Editing a nanobody against the FAD assembly factor SdhE

The nanobody covered a mostly helical surface of SdhE from Alphaproteobacteria, where hydrophobic side chains lie among charged and polar ones. Nothing was measured at the bench: every structure was computed, and every effect was judged from the predicted interface.

Target sequence: MIADRCYPTFYKMISIILHLNEFIMEEYRKRLLYKANYRGTKEADILFGGFAREYLHTLSKKELNSFEKILDESDDLLLKLILSGDTIPYHLDRQFLKKIIDFANGQ

Starting nanobody: QVQLVESGGGLVQAGGSLRLSCAASGFTGEILMMHWYRQAPGKEREWVAAISVSDGRTHYADSVKGRFTISRDNAKNTVYLQMNSLKPEDTAVYYCNVFRQRSPNGVGNYWGQGTQVTVSS

Structure prediction before any mutation:
């Protein structure tokens, strides 16, 4: 009797932990979507907001972290980097940034 | 349908000036930024200057700051590049580029055919 109640309680605990993790990740995605949509210049809002609205739901946790680091940079740096093809700073994920560059070029 | 027409290139002596023009037509979406790029023989294309359509802010490559001025005609989708104090190393084909919104989520870059600028020493 007590053991049977322990097993359902254990599965309920696991279910709660899984739902908390889903909630945390969804709040993280909402925060990144907001940062991408509200850059402060029209061209950056459209570029980064458009990318986020299209792809954010498909990004892995690693890719979300890479996107956050990119979104922490200024609009002037990011637009110059994406549109001009300047050298990519070491702290930014080159492979992930290429996805944004391809999007900017209509790919 | 979409057309970018550069003009104003030519031969000029070092220290001289030229003004390039680029007329944009046939765009169905919103133009966001207009740019000038250049490509010298045997080199990769490099960015020169940009202007934001919405607020008129300008940006320049370090190699041209203080010598080149990008501007736009508010009544037309025409961008200009005033090039002063020209040097032989400014010799290149100059390309107009338009960055635009194609759809609610989509963007793209569009290129002109280019205009030759030759600066003799």

Numbering runs sequentially along each chain and follows no antibody scheme. At the start, the binder's CDR1 and CDR2 faced the target's Lys42, Glu43 and Ile46, while CDR3 reached across Leu47, Arg53, Phe103 and Ala104. The binder's His35, Tyr37 and Trp47 covered the target's Lys80, Leu83 and Ser84. Each round edited the binder and compared it with the reference, meaning the best design up to that point.

Round 1. Gly106→Trp in CDR3 was predicted to stabilize the complex and became the reference. The glycine had only grazed the target's Phe103. Tryptophan lay against Phe103, Tyr55 and Glu54 and hydrogen-bonded to Glu54, which the binder's Asn105 now engaged too. An indole offers both a broad face and a hydrogen bond donor, which probably suited this partly aromatic, partly acidic patch.

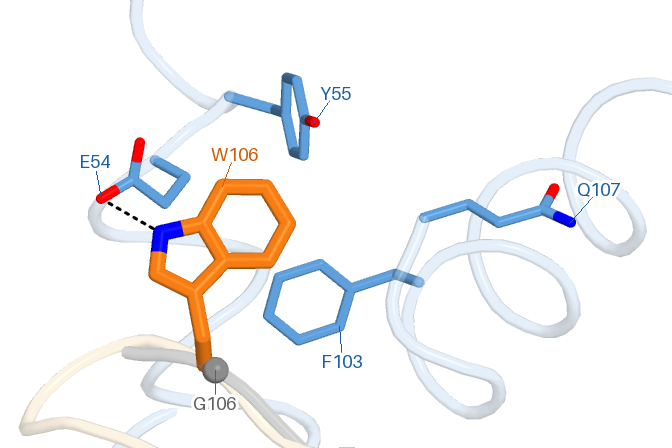
Gly106→Trp beside the target's Glu54, Tyr55, Phe103 and Gln107, with the old residue in gray, the new in orange and target residues in blue. In every panel, a dashed line is a polar contact in that particular model; some don't hold up in repeat predictions, and the text doesn't count them.

Round 2. Leu32→Val in CDR1 was strongly disfavored by the calculation. Leucine had rested against the target's Glu43 and Ile46, and with valine the model could not place the binder reliably. Valine is also hydrophobic, but it is shorter and branches next to the backbone, so reach and shape seemed to matter here.

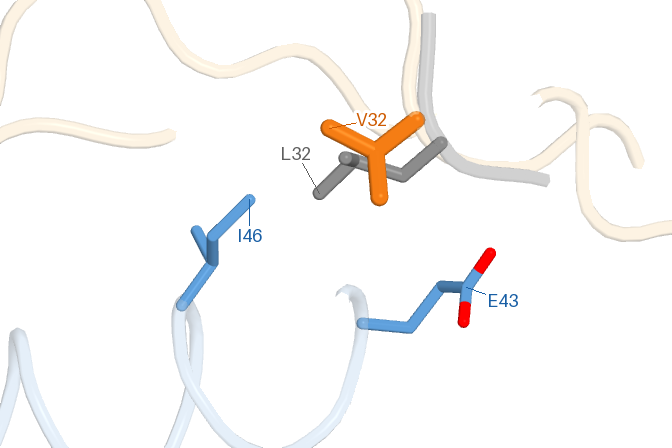
Leu32→Val with the target's Glu43 and Ile46.

Round 3. Val107→Ala in CDR3 was predicted to destabilize the complex greatly. Valine had nestled among the target's Leu47, Phe103 and Ala104, whereas the alanine variant had no dependable binding mode. Trimming the side chain to a methyl group probably left this hydrophobic spot underfilled.

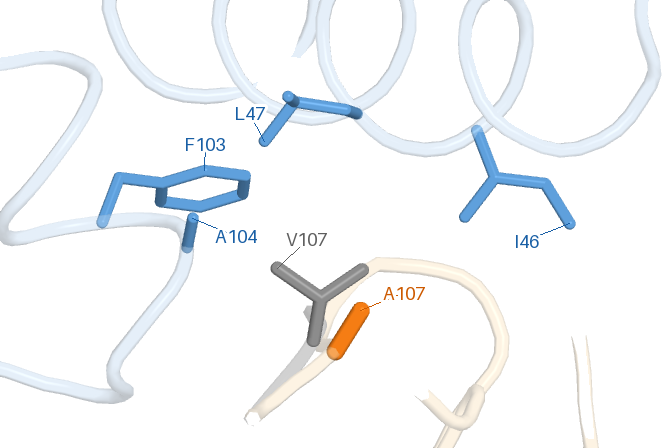
Val107→Ala with the target's Ile46, Leu47, Phe103 and Ala104.

Round 4. The calculation strongly favored Asn109→Arg in CDR3, and it joined Trp106 in the reference. Asparagine had hydrogen-bonded to the target's Asn105 and the backbone of Ala104. Arginine lay along both residues and Leu83, and hydrogen-bonded to the Leu83 backbone. Its long stem and donor-rich tip apparently outweighed the loss of the old bonds and of a salt bridge between the binder's Arg57 and the target's Glu43.

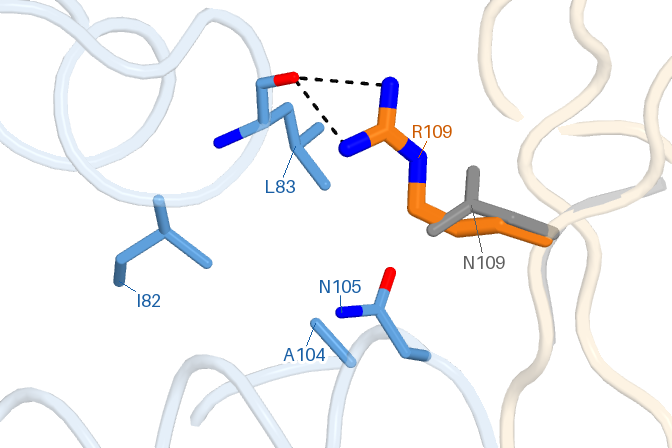
Asn109→Arg with the target's Ile82, Leu83, Ala104 and Asn105.

Round 5. Phe99→Leu in CDR3 brought a large predicted destabilization. The ring had contacted the target's Leu47, Leu83 and Ala104, but leucine only brushed Ala104. The binder's Met33 picked up contact with Leu83, Arg109 traded its bond to the Leu83 backbone for one to the target's Asn105, and Glu30 stopped leaning on Lys42. The smaller side chain seemed unable to span the hydrophobic patch.

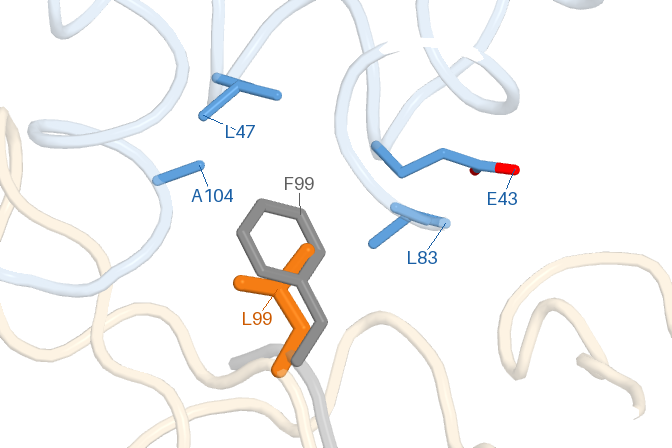
Phe99→Leu with the target's Glu43, Leu47, Leu83 and Ala104.

Round 6. Glu30→Gln in CDR1 left the predicted stability about the same, so the reference was kept. Glutamate had lain against the target's Lys42 and formed a salt bridge with it, while glutamine made a hydrogen bond to the same lysine. The negative charge appeared to add little.

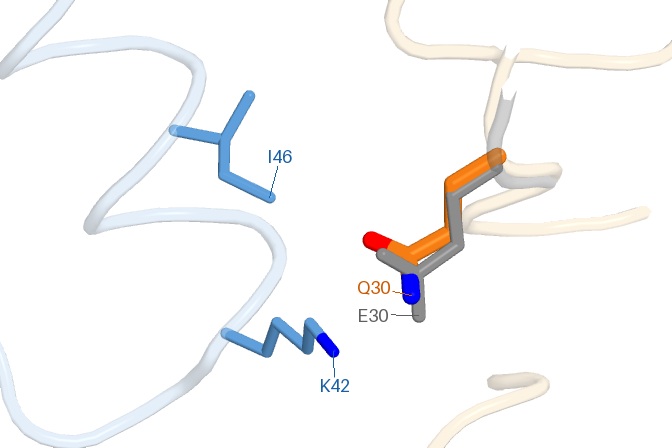
Glu30→Gln with the target's Lys42 and Ile46.

Round 7. Phe99→Val was heavily disfavored. In place of the ring's contacts with the target's Leu47, Leu83 and Ala104, the model found no arrangement it could trust. Together with the leucine result, this suggested that the site needed the size or flat shape of the ring as well as its hydrophobicity.

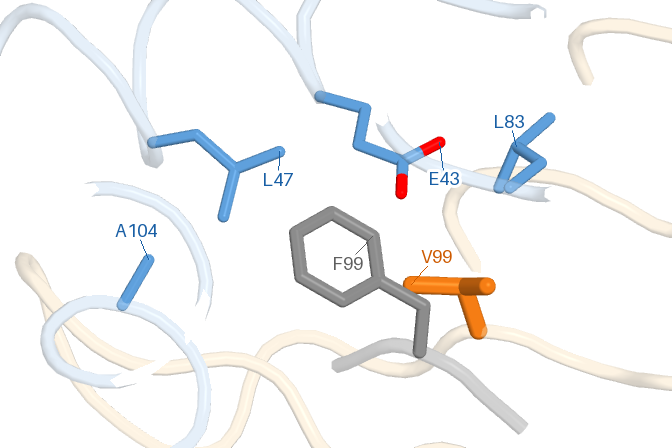
Phe99→Val with the target's Glu43, Leu47, Leu83 and Ala104.

Round 8. Pro104→Glu in CDR3 was neither favored nor disfavored, and was not kept. Both residues hydrogen-bonded to the target's Arg53 through their backbone. The new carboxylate formed no salt bridge with that arginine, which may be why a seemingly complementary charge gained nothing.

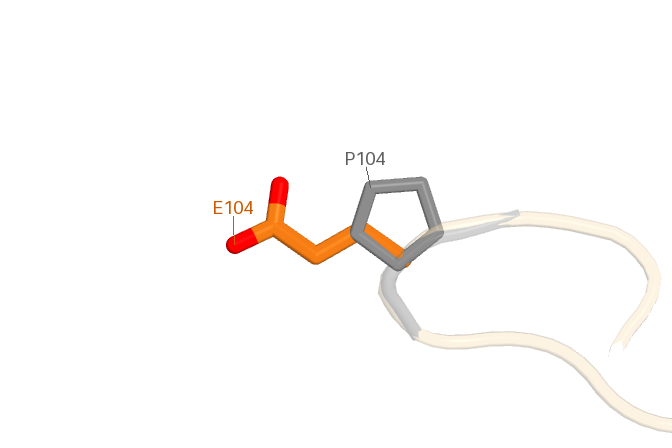
Pro104→Glu, with no target residue close enough to be drawn.

Round 9. Arg100→Tyr in CDR3 was favored by the calculation and entered the reference alongside Trp106 and Arg109. Neither side chain made steady contact with the target. Elsewhere, the binder's Glu30 stopped lying against the target's Lys42, though their salt bridge remained. The contacts did not explain the gain, and an effect on loop shape is only a guess.

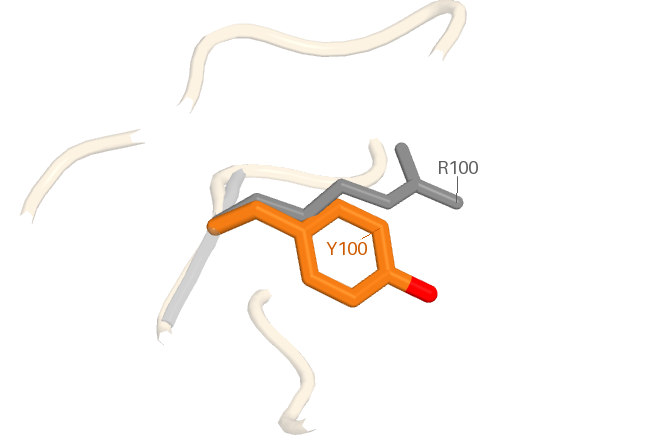
Arg100→Tyr, with no target residue near enough to appear.

Round 10. With Pro104→Arg, the calculation registered no real change, and proline stayed. The backbone hydrogen bond to the target's Arg53 survived, even with a positive side chain now close to it. Since proline, glutamate and arginine fared alike, this position seemed to work through its main chain.

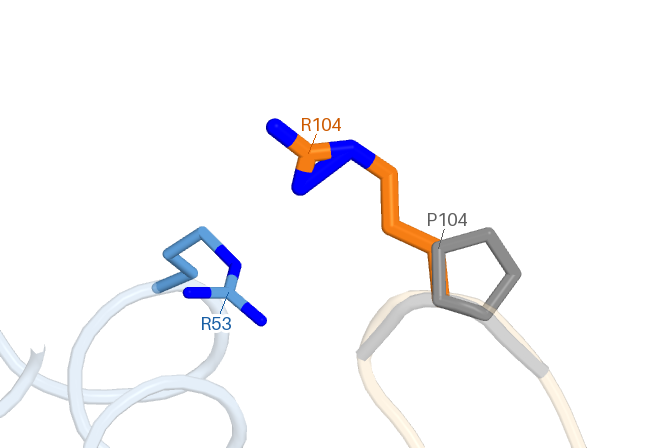
Pro104→Arg with the target's Arg53.

Round 11. Gln101→Trp in CDR3 was predicted to destabilize the complex. Tryptophan touched the target's Ile46 as glutamine had, and the binder's Leu32 gained contact with Lys42. However, the binder's Pro104 lost its backbone bond to Arg53, and the binder's Asn105 lost its packing against Arg53 and its bond to Glu54. The bulky ring probably nudged the loop away from these polar partners.

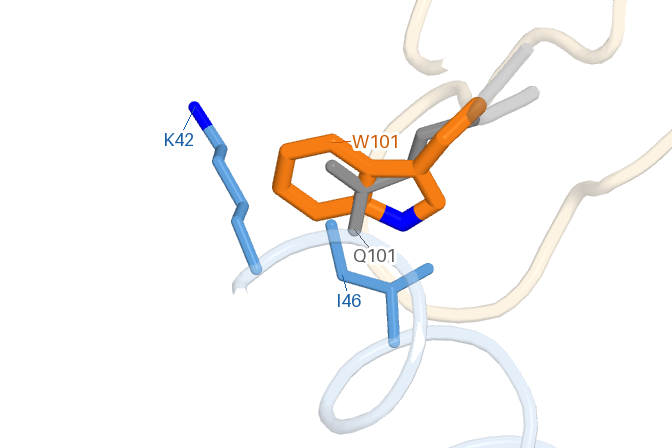
Gln101→Trp with the target's Lys42 and Ile46.

Round 12. Glu30→Ala came out essentially neutral in the calculation and was not adopted. The salt bridge to the target's Lys42 disappeared, and alanine made no lasting contact in its place. As with glutamine, the pairing looked dispensable, perhaps because water competes well for exposed charges.

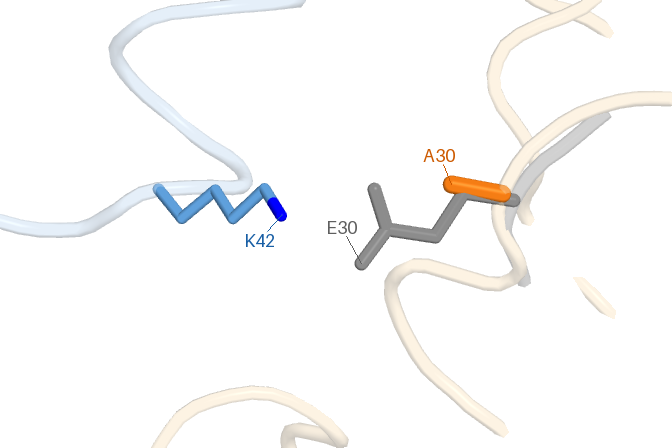
Glu30→Ala with the target's Lys42.

Round 13. Ser52→Asp in CDR2 was predicted to destabilize the complex severely. Serine had hydrogen-bonded to the target's Glu43, and the aspartate variant could not be positioned with confidence. The likely cause was the exchange of a small donor for a carboxylate, which normally cannot donate and would repel the glutamate.

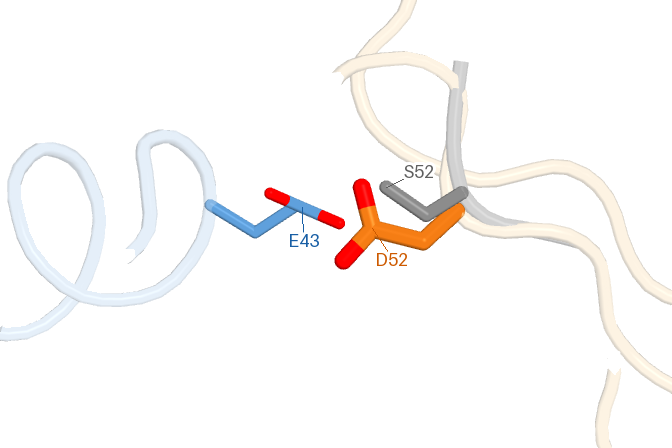
Ser52→Asp, laid onto the earlier design's pose, with the target's Glu43.

Round 14. The calculation strongly disfavored Leu32→Glu. Leucine's contact with the target's Ile46 gave way to an uncertain placement of the whole binder. Glutamate has the length that valine lacked, but it would bring a charge against a hydrophobic side chain and near the acidic Glu43.

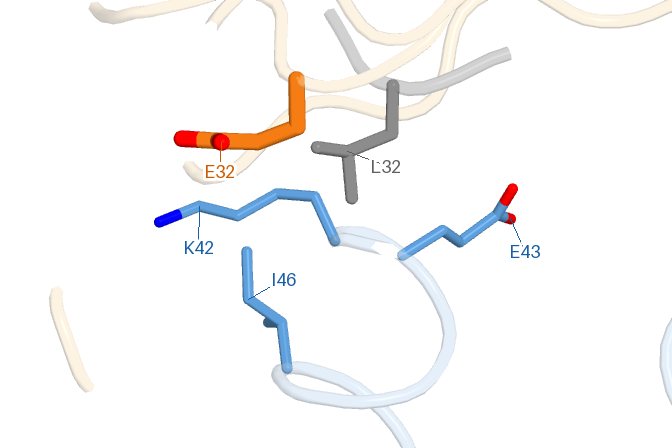
Leu32→Glu with the target's Lys42, Glu43 and Ile46.

Round 15. Ser54→Asp in CDR2 made little difference to the predicted stability, and the reference was unchanged. Aspartate kept serine's contact with the target's Lys42 but lost its hydrogen bond to Glu43. The same swap had been costly at binder position 52, and the neighboring lysine may have made the charge easier to accommodate here.

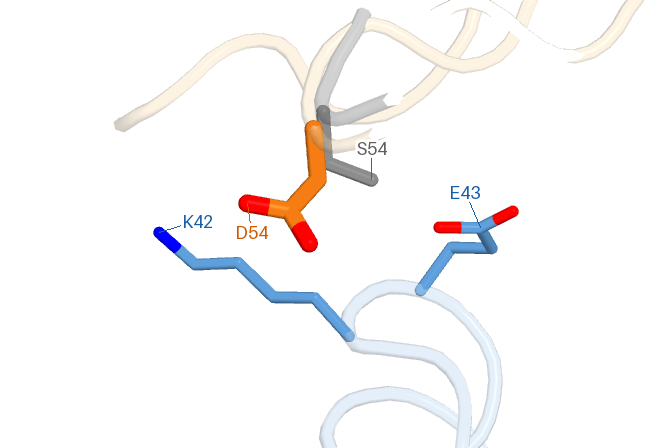
Ser54→Asp with the target's Lys42 and Glu43.

Round 16. For Leu32→Asp, the prediction was a much less stable complex. Leucine had covered the target's Ile46, while aspartate, both short and charged, yielded no credible docking. Taken with valine and glutamate, this pointed to a need for nonpolar character and sufficient reach together.

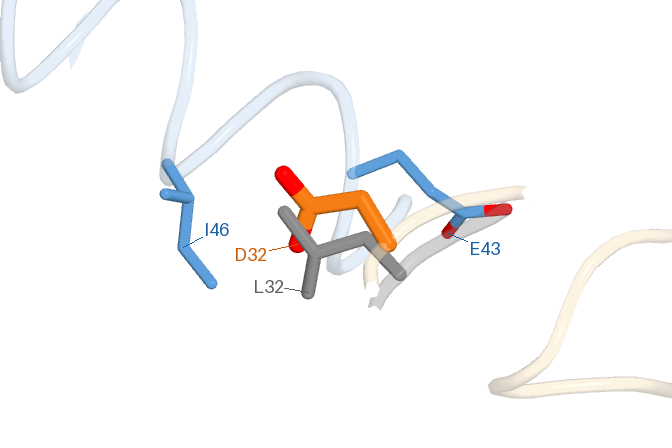
Leu32→Asp, superimposed on the earlier design's pose, with the target's Glu43 and Ile46.

Round 17. Gly108→Pro in CDR3 was sharply disfavored. Glycine had only skimmed the target's Ala104, Asn105 and Gly106, yet with proline the model settled on no reliable complex. Such light contacts hardly explained the loss. Proline restricts the backbone and removes its NH, so it may have distorted the stretch carrying the binder's Val107 and Arg109.

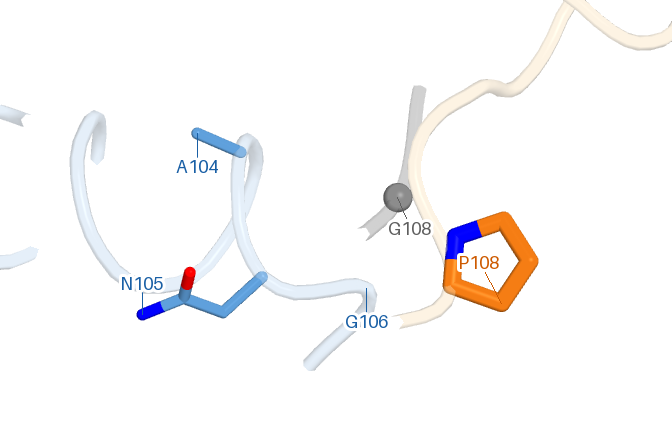
Gly108→Pro with the target's Ala104, Asn105 and Gly106.

Round 18. Arg109→Thr was predicted to destabilize the complex substantially. Threonine still touched and hydrogen-bonded to the target's Asn105, but gave up arginine's contacts with Leu83 and Ala104, including the bond to the Leu83 backbone. Like the original asparagine, it seemed too short to bridge to Leu83.

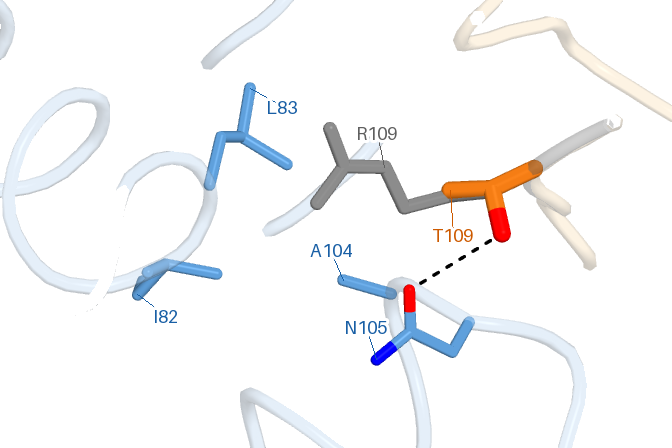
Arg109→Thr with the target's Ile82, Leu83, Ala104 and Asn105.

The best design overall was the reference set in round 9, carrying Arg100→Tyr/Gly106→Trp/Asn109→Arg. It was strongly favored over the starting nanobody, and its interface was predicted with confidence.

Final nanobody: QVQLVESGGGLVQAGGSLRLSCAASGFTGEILMMHWYRQAPGKEREWVAAISVSDGRTHYADSVKGRFTISRDNAKNTVYLQMNSLKPEDTAVYYCNVFYQRSPNWVGRYWGQGTQVTVSS

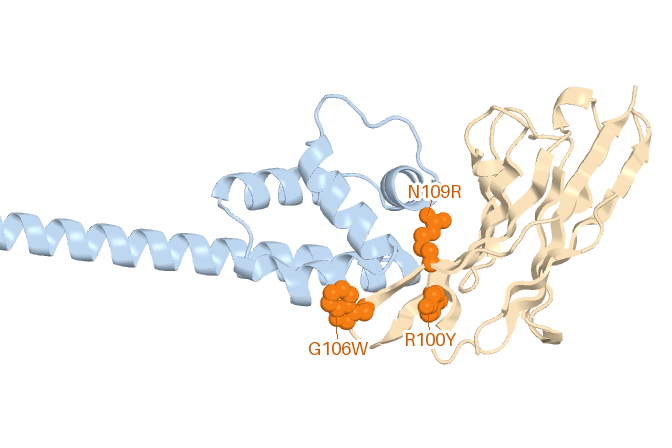
The whole final complex, with the target in pale blue, the binder in pale orange and the side chains that differ from the start as orange spheres.

For this surface of SdhE, the predictions favor close hydrophobic cover. That means a ring at binder position 99 across the target's Leu47, Leu83 and Ala104, valine at 107 against Phe103 and Ala104, and leucine at 32 against Ile46. They also favor large side chains that combine packing with hydrogen bonding: tryptophan at 106 for the target's Glu54, Tyr55 and Phe103, and arginine at 109, long enough to reach the Leu83 backbone. A small donor such as serine suits position 52, opposite the target's Glu43, and tyrosine is preferred to arginine at 100 for reasons the contacts leave open. The binder's His35, Tyr37 and Trp47 also met the target in the final model, but their importance was not tested.

Binder positions 30, 54 and 104 tolerated the edits tried, and placing an opposite charge near the target's Lys42 or Arg53 brought no predicted gain. The calculations argue against smaller side chains at 32, 99, 107 and 109, acids at 32 and 52, tryptophan's bulk at 101, and proline in place of the flexible glycine at 108.